The target is the CUTL domain of the human DNA-binding protein SATB2.

Target sequence: KLEDLPAEQWNHATVRNALKELLKEMNQSTLAKECPLSQSMISSIVNSTYYANVSATKCQEFGRWYKKYKKIKV

Starting antibody Fv, numbered sequentially along each chain: VH: QVQLVQSGAEVKKPGASVKVSCKASGYTFTDDGINWMRQAPGQGLEWMGWINLGLGKTTYADKFQGRVTFTLDTSISTAYMELSRLRSDDTAVYYCARLPADSDYKTFDYWGQGTLVTVSS VL: DVVMTQSPLSLPVTLGQPASISCRSSQSLLDSNGINYLHWYLQKPGQSPQLLIYLASNRASGVPDRFSGSGSGTDFTLKISRVEAEDVGVYYCMQALQLPATFGQGTKLEIK

Modelled complex:
Amino acid sequence: KLEDLPAEQWNHATVRNALKELLKEMNQSTLAKECPLSQSMISSIVNSTYYANVSATKCQEFGRWYKKYKKIKV
Amino acid sequence: QVQLVQSGAEVKKPGASVKVSCKASGYTFTDDGINWMRQAPGQGLEWMGWINLGLGKTTYADKFQGRVTFTLDTSISTAYMELSRLRSDDTAVYYCARLPADSDYKTFDYWGQGTLVTVSS
Amino acid sequence: DVVMTQSPLSLPVTLGQPASISCRSSQSLLDSNGINYLHWYLQKPGQSPQLLIYLASNRASGVPDRFSGSGSGTDFTLKISRVEAEDVGVYYCMQALQLPATFGQGTKLEIK
């Protein structure tokens, strides 16, 4: 139910979880074209490299995008 | 413009603790990572860990786990590193460095001037 | 931990001549997107380190074009086409793919 999470409650962990689910459906390069994260950042977050420093603002931006994405794809 | 200014040199006895400050200016101190490194005299650089400013999340290198603590005071844009149970081989220059949020590069783009901590009996 | 090995550890060079420093990692630094998370820092005498080259080959802001980085995977090279007096110091490679971040031993560049 990540798509029900308010934007202000999105964080690094929820972004990572959402990315892992989306990558079951598409590759990283395709996902980078659609979401507000670069391909390099997607890879860093998913592979548990703790240098993937994602700001609170970017996490919230991703959360807003993810909610829209799930509405359209349902 | 971006600056990281560290607290002054310290002389400590074995078994004591030291707390080094790192004050940021010239940018918004909210979402970056502050990394801590040290360099023993005549030796290379060693990463100690980092704190994510946006999330308050810390990661410590295994070697320092249980002896080092990173904290923040965001009201004065300052990060702290406290190292406890000091030994003579903890004598080093300690550096803080910024890892910008949302960077694809994962670089330490700005470094503090360093803080010499001398541990001697 | 990823081990970073530099050579040479001491590099005396004549002004105006080229210099080359090697960095080797115990594991590939190439991510699935073809990006090498290998950086070079220069620590001039009495100073803190400063970023020189990022992601194997990109010069940081203000770094002269006589500095270049190359390599991929486990083998990386920093080159200075014509060494100047201001280039004296210790050069470190660092990997940023995996925690803990790890540095090479350093290469001390001196003018002979």

All structures and binding effects here are inferred by computation rather than observed.

## Variant 1: H3 and L3

Basically, pairing heavy-chain Ser103Thr with light-chain Ala96Ser leaves predicted binding about where it was. Either heavy-chain residue only grazes target Met41. The light-chain serine gives up alanine's packing against target Tyr51 and just brushes Tyr50. The starting design remains the template.

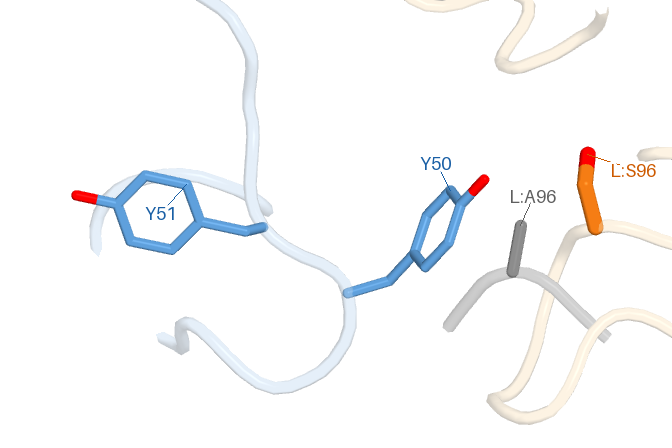
Light-chain Ala96Ser, old side chain gray and new orange, with target Tyr50 and Tyr51 in blue. Only one of the repeated predictions is pictured each time, with dashes for its possible hydrogen bonds; the discussion ignores those that don't recur across predictions.

## Variant 2: Tryptophan in H1

For binding to the target, heavy-chain Asp31Trp is predicted to be detrimental. The aspartate residue hydrogen-bonds to target Asn53 and the Ala56 backbone while resting against Ser55. Tryptophan cannot be placed reliably, but its bulk may suit this polar site poorly.

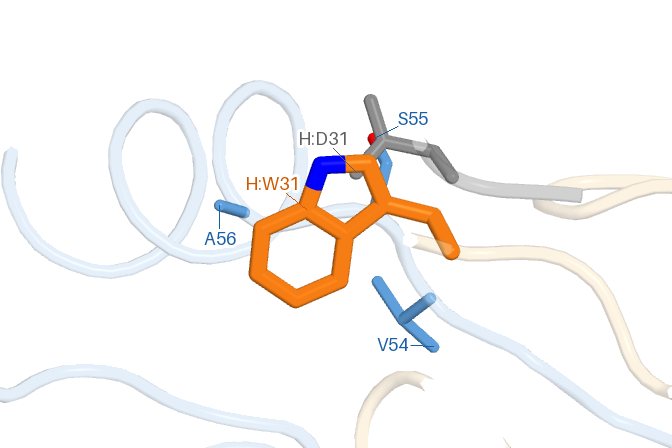
Heavy-chain Asp31Trp with target Val54, Ser55 and Ala56.

## Variant 3: Tyrosine in L3

The modelled interaction between the target and the light-chain Leu99Tyr variant probably suffers. Leucine lies against target Tyr50 and Tyr51. A larger ring may fit less well there, though its placement is uncertain.

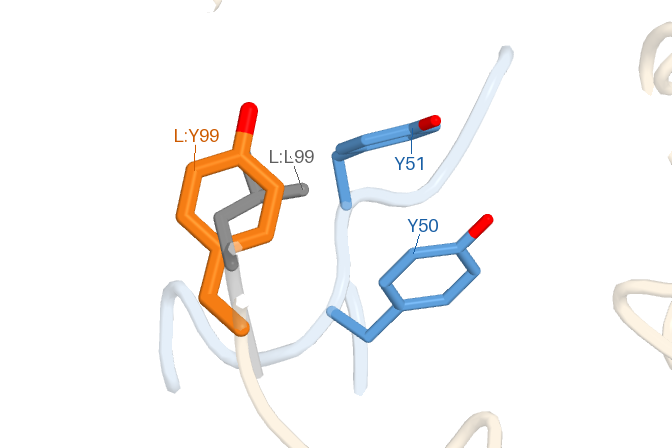
Light-chain Leu99Tyr with target Tyr50 and Tyr51.

## Variant 4: H2 and H3

Together, heavy-chain Gly54Gln, Thr58Ile and Leu99Asn push predicted binding essentially nowhere. Unlike glycine, glutamine reaches target His12, Asn53 and Val54, while heavy-chain position 58 stays out of contact. The new asparagine still touches target Tyr51 but loses a backbone hydrogen bond with Asn53. The whole pose shifts, and gains may cancel losses.

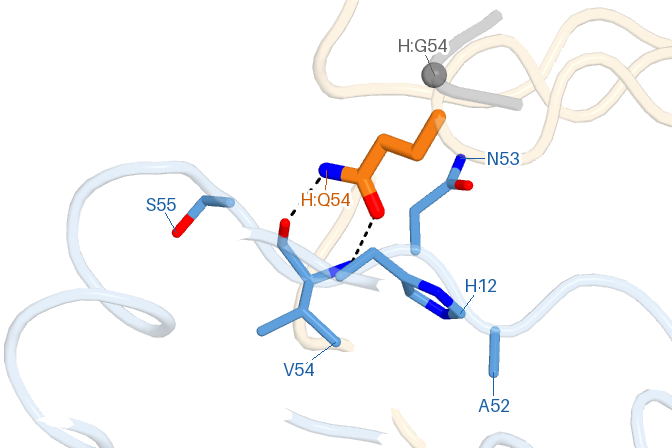
Heavy-chain Gly54Gln near target His12, Asn53 and Val54, with the old binder overlaid on the new pose.

## Variant 5: H1, H2 and L3

For predicted binding, combining heavy-chain Asp32His and Gly54Gln with light-chain Ala96Ser is beneficial, and this becomes the template. Where glycine offered nothing, glutamine leans on target Val54 and hydrogen-bonds to its backbone. Histidine, like the aspartate before it, only skims target Asn53, and the serine makes no lasting contact. Glutamine is a plausible contributor, but it brought no net gain in variant 4, so the credit belongs to the set.

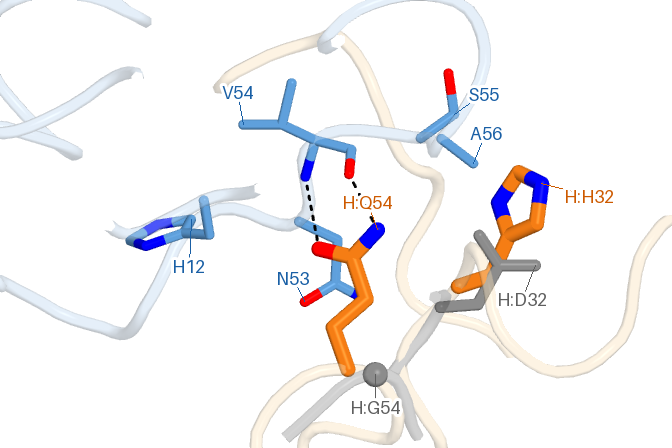
Heavy-chain Gly54Gln and Asp32His near target His12, Asn53 and Val54, with the old binder overlaid on the new pose.

## Variant 6: Threonine in H2

The computed interaction suffers with heavy-chain Gln54Thr. No dependable pose emerges for threonine, but it is probably too short to reach the target Val54 backbone as glutamine does. Glutamine stays.

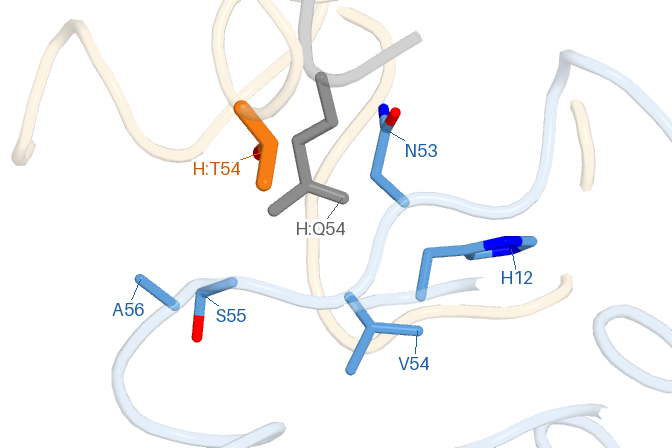
Heavy-chain Gln54Thr with target His12, Asn53 and Val54.

## Variant 7: H1 and H2

Basically, heavy-chain Gly33Asn, Asn35Phe and Trp50Met leave predicted binding level. The new asparagine hydrogen-bonds to target Asn53 and the Tyr51 backbone, and phenylalanine adds packing against Tyr51. Methionine keeps tryptophan's contact with target Tyr51 but loses Tyr50, perhaps offsetting those gains. None is kept.

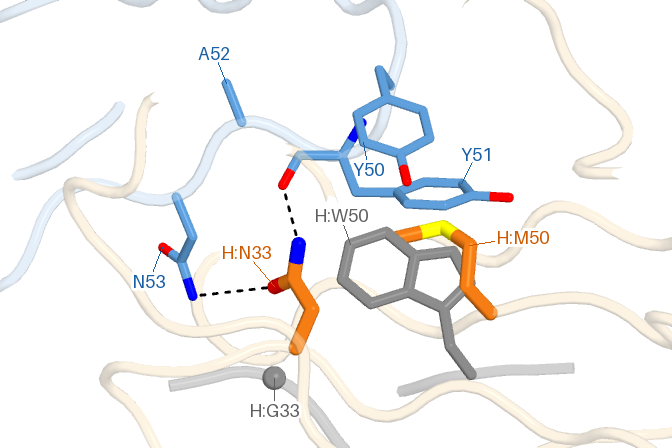
Heavy-chain Gly33Asn and Trp50Met with target Tyr50, Tyr51 and Asn53.

## Variant 8: Branched side chains

For binding to the target, heavy-chain Leu55Ile with Ser103Thr is predicted to be beneficial, and both enter the template. Isoleucine settles against target His12, which the outgoing template's leucine does not steadily reach. Threonine, like serine, just grazes target Met41. The histidine contact seems the likelier explanation, although neither change is tested alone.

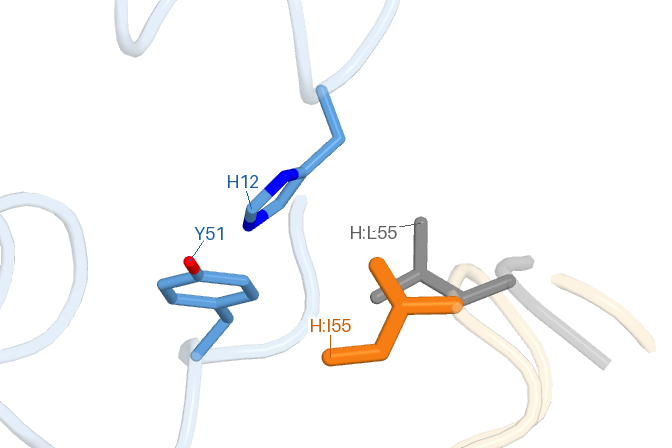
Heavy-chain Leu55Ile with target His12 and Tyr51.

## Variant 9: Asparagine in H3

The modelled interaction between the target and the heavy-chain Leu99Asn variant benefits, and the change is kept. Neither residue holds a stable target contact in this comparison. Elsewhere, heavy-chain Gln54 gains packing against target His12, and heavy-chain Lys106 against target Tyr50. The effect may be indirect and, given variant 4, dependent on the surrounding residues.

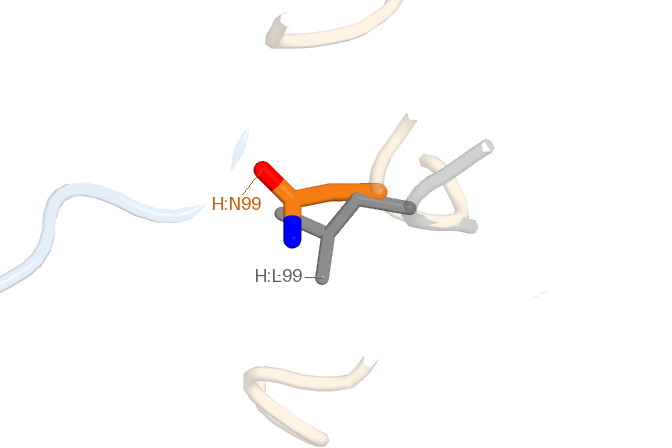
Heavy-chain Leu99Asn, with no target residue near enough to draw.

## Variant 10: H3 and L1

Heavy-chain Asp102Phe with light-chain Asn33His pushes predicted binding sharply downward. The aspartate pairs backbone to backbone with target Asn53, hydrogen-bonds to Ser55 and lies against Lys58. The light-chain asparagine hydrogen-bonds to target Gln39. Neither replacement is placed with confidence, and either could be responsible, but phenylalanine cannot supply a carboxylate's charge or hydrogen bonds.

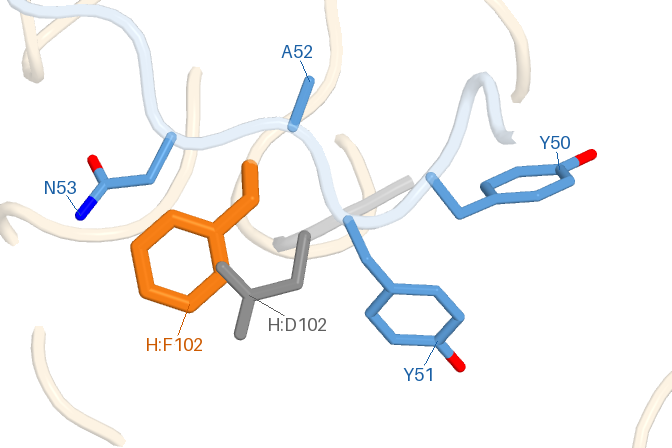
Heavy-chain Asp102Phe near target Tyr50, Tyr51 and Asn53, with the old binder overlaid on the new pose.

## Variant 11: H1 and L2

For computed binding, heavy-chain Gly33Ala with light-chain Ala60Asp is beneficial, and both join the template. Glycine's backbone hydrogen bond with target Asn53 gives way to a glancing touch, while heavy-chain Asp31 picks up such a bond instead. Light-chain position 60 stays out of contact. These contacts do not clearly explain the gain.

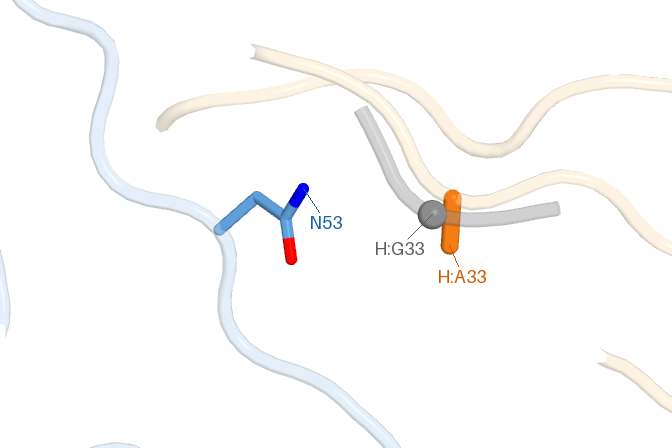
Heavy-chain Gly33Ala with target Asn53.

## Variant 12: H2, H3 and L3

The predicted interaction suffers with heavy-chain Leu53Tyr and Tyr105Asp plus light-chain Ala101Pro. None of the old residues engages the target, and of the new ones only proline brushes target Tyr51. The cost may be indirect: heavy-chain Ile55 leaves target His12 for Thr49 and Tyr50, and contacts with target Gln39 and Ser40 are lost.

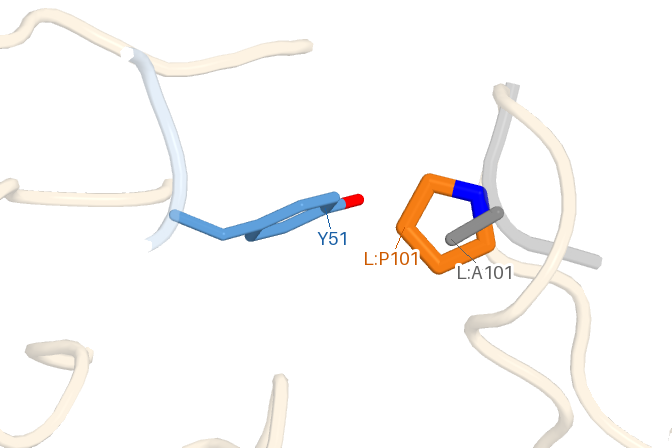
Light-chain Ala101Pro with target Tyr51.

## Variant 13: Proline and arginine

Basically, heavy-chain Thr107Pro with light-chain Tyr37Arg drives predicted binding far downward. Arginine hydrogen-bonds to target Ser40 and Tyr50, where tyrosine only skimmed Ser40, and proline newly grazes Tyr51. However, heavy-chain Asp31 loses its bond to target Ala56, and heavy-chain Trp50 comes off target Tyr50. Proline restricts the backbone and may distort the H3 loop.

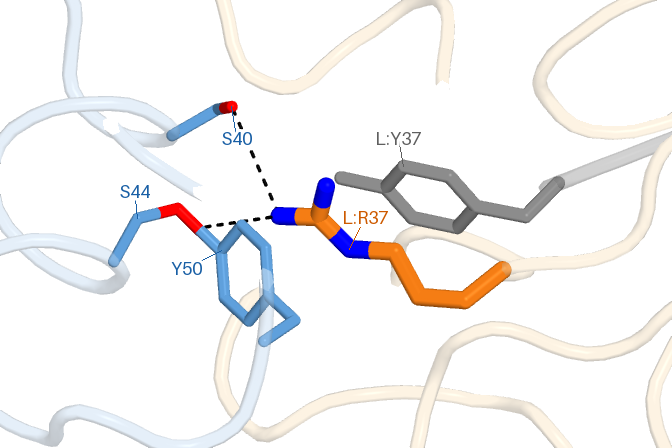
Light-chain Tyr37Arg with target Ser40, Ser44 and Tyr50.

## Variant 14: Nonpolar side chains

For modelled binding, heavy-chain Tyr105Val and Lys106Leu with light-chain Leu99Met are detrimental. Lysine lies along target Tyr50 and Tyr51, which the shorter leucine hardly reaches. Methionine loses the light-chain leucine's hold on target Tyr50, and heavy-chain position 105 remains out of contact. Thinner packing around the target's tyrosines is a plausible cause.

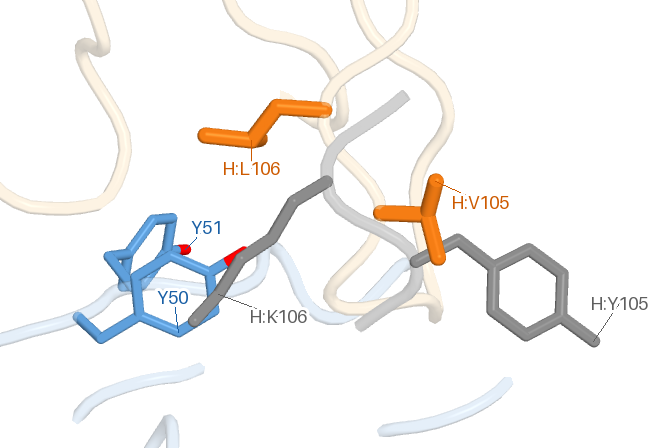
Heavy-chain Lys106Leu and Tyr105Val with target Tyr50 and Tyr51.

## Variant 15: Along H3

The predicted interaction suffers badly with heavy-chain Ala101Asp, Asp102Met and Tyr105His. The alanine and tyrosine made little or no contact, so suspicion falls on losing the aspartate's bonds to target Ser55. An aspartate next door apparently cannot compensate, though all the new placements are uncertain.

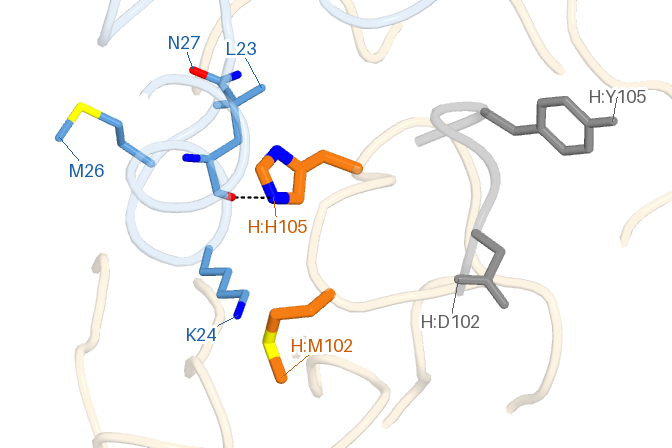
Heavy-chain Asp102Met and Tyr105His near target Leu23, Lys24, Met26 and Asn27, with the old binder overlaid on the new pose.

## Variant 16: Tryptophan in H3

Heavy-chain Lys106Trp pushes computed binding neither up nor down. Tryptophan retains lysine's packing against target Tyr50 but not Tyr51. New hydrogen bonds, from heavy-chain Gln54 to target Asn53 and heavy-chain Asp104 to target Ser40, may make up the difference. The template keeps lysine.

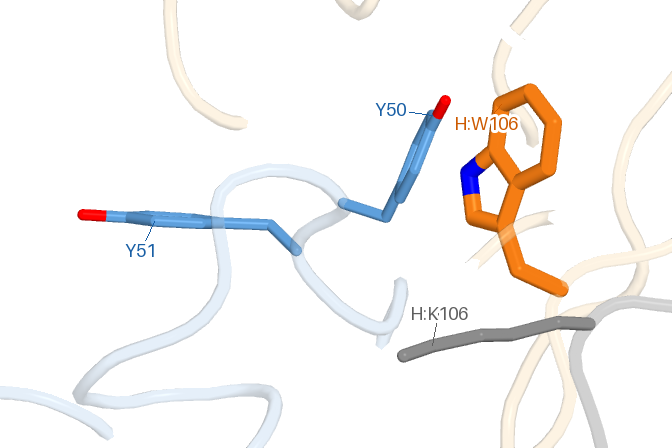
Heavy-chain Lys106Trp with target Tyr50 and Tyr51.

## Variant 17: L1 and L3

For predicted binding, light-chain Tyr37Arg with Ala101Pro is neutral, and neither is kept. Arginine brushes target Ser40, as tyrosine did, and also Tyr50; proline, like alanine, makes no lasting contact. This tolerance points toward the heavy-chain changes as the trouble in variants 12 and 13. Light-chain Asn33 loses its bond to target Gln39 here, suggesting that bond is dispensable.

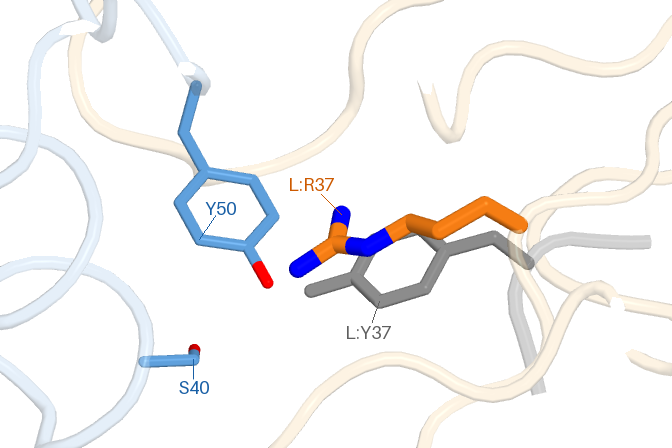
Light-chain Tyr37Arg with target Ser40 and Tyr50.

## Variant 18: Smaller side chains

The modelled interaction is essentially unaffected by heavy-chain Thr30Ser with Trp50Leu, so the template stands. Serine grazes target Asn53 just as threonine did. Leucine keeps tryptophan's contact with target Tyr50 but releases Tyr51, which heavy-chain Lys57 picks up, perhaps in compensation.

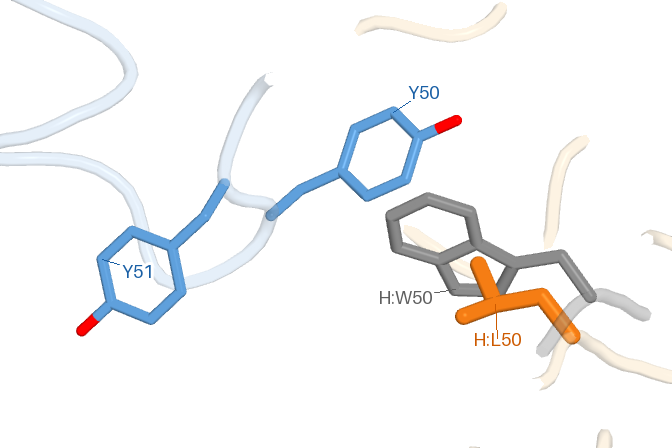
Heavy-chain Trp50Leu with target Tyr50 and Tyr51.

## The final design

The best design is variant 11, predicted to bind far better than the start, with moderate confidence in its interface. It carries heavy-chain Asp32His, Gly33Ala, Gly54Gln, Leu55Ile, Leu99Asn and Ser103Thr, plus light-chain Ala60Asp and Ala96Ser.

Final sequence: VH: QVQLVQSGAEVKKPGASVKVSCKASGYTFTDHAINWMRQAPGQGLEWMGWINLQIGKTTYADKFQGRVTFTLDTSISTAYMELSRLRSDDTAVYYCARNPADTDYKTFDYWGQGTLVTVSS VL: DVVMTQSPLSLPVTLGQPASISCRSSQSLLDSNGINYLHWYLQKPGQSPQLLIYLASNRDSGVPDRFSGSGSGTDFTLKISRVEAEDVGVYYCMQSLQLPATFGQGTKLEIK

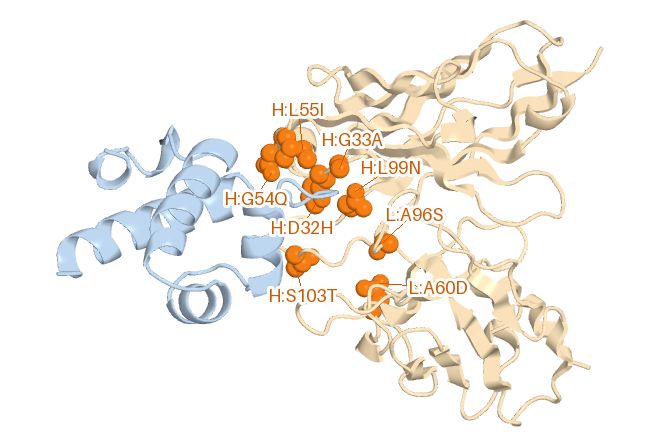
The final complex, target pale blue and binder pale orange, with side chains that differ from the start as orange spheres.

## What this target wants

The predictions favor polar partners for the target's Asn53 to Ala56 stretch: heavy-chain Asp31 and Asp102, and a long amide at heavy-chain 54 to reach the target Val54 backbone. Beside them, the nonpolar heavy-chain Ile55 covers target His12.

Around target Tyr50 and Tyr51, they favor sustained packing, supplied by heavy-chain Trp50 and Lys106 and light-chain Leu99. The heavy-chain pair has some latitude: methionine or leucine at 50 is tolerated in the combinations tried, as is tryptophan at 106. At heavy-chain 99, asparagine is preferred to leucine in the later template, and it touches target Tyr51 in the final model.

The predictions argue against tryptophan at heavy-chain 31, threonine at heavy-chain 54 and probably tyrosine at light-chain 99. The largest predicted losses come with combinations that replace heavy-chain Asp102 with a hydrophobic residue or put proline at heavy-chain 107.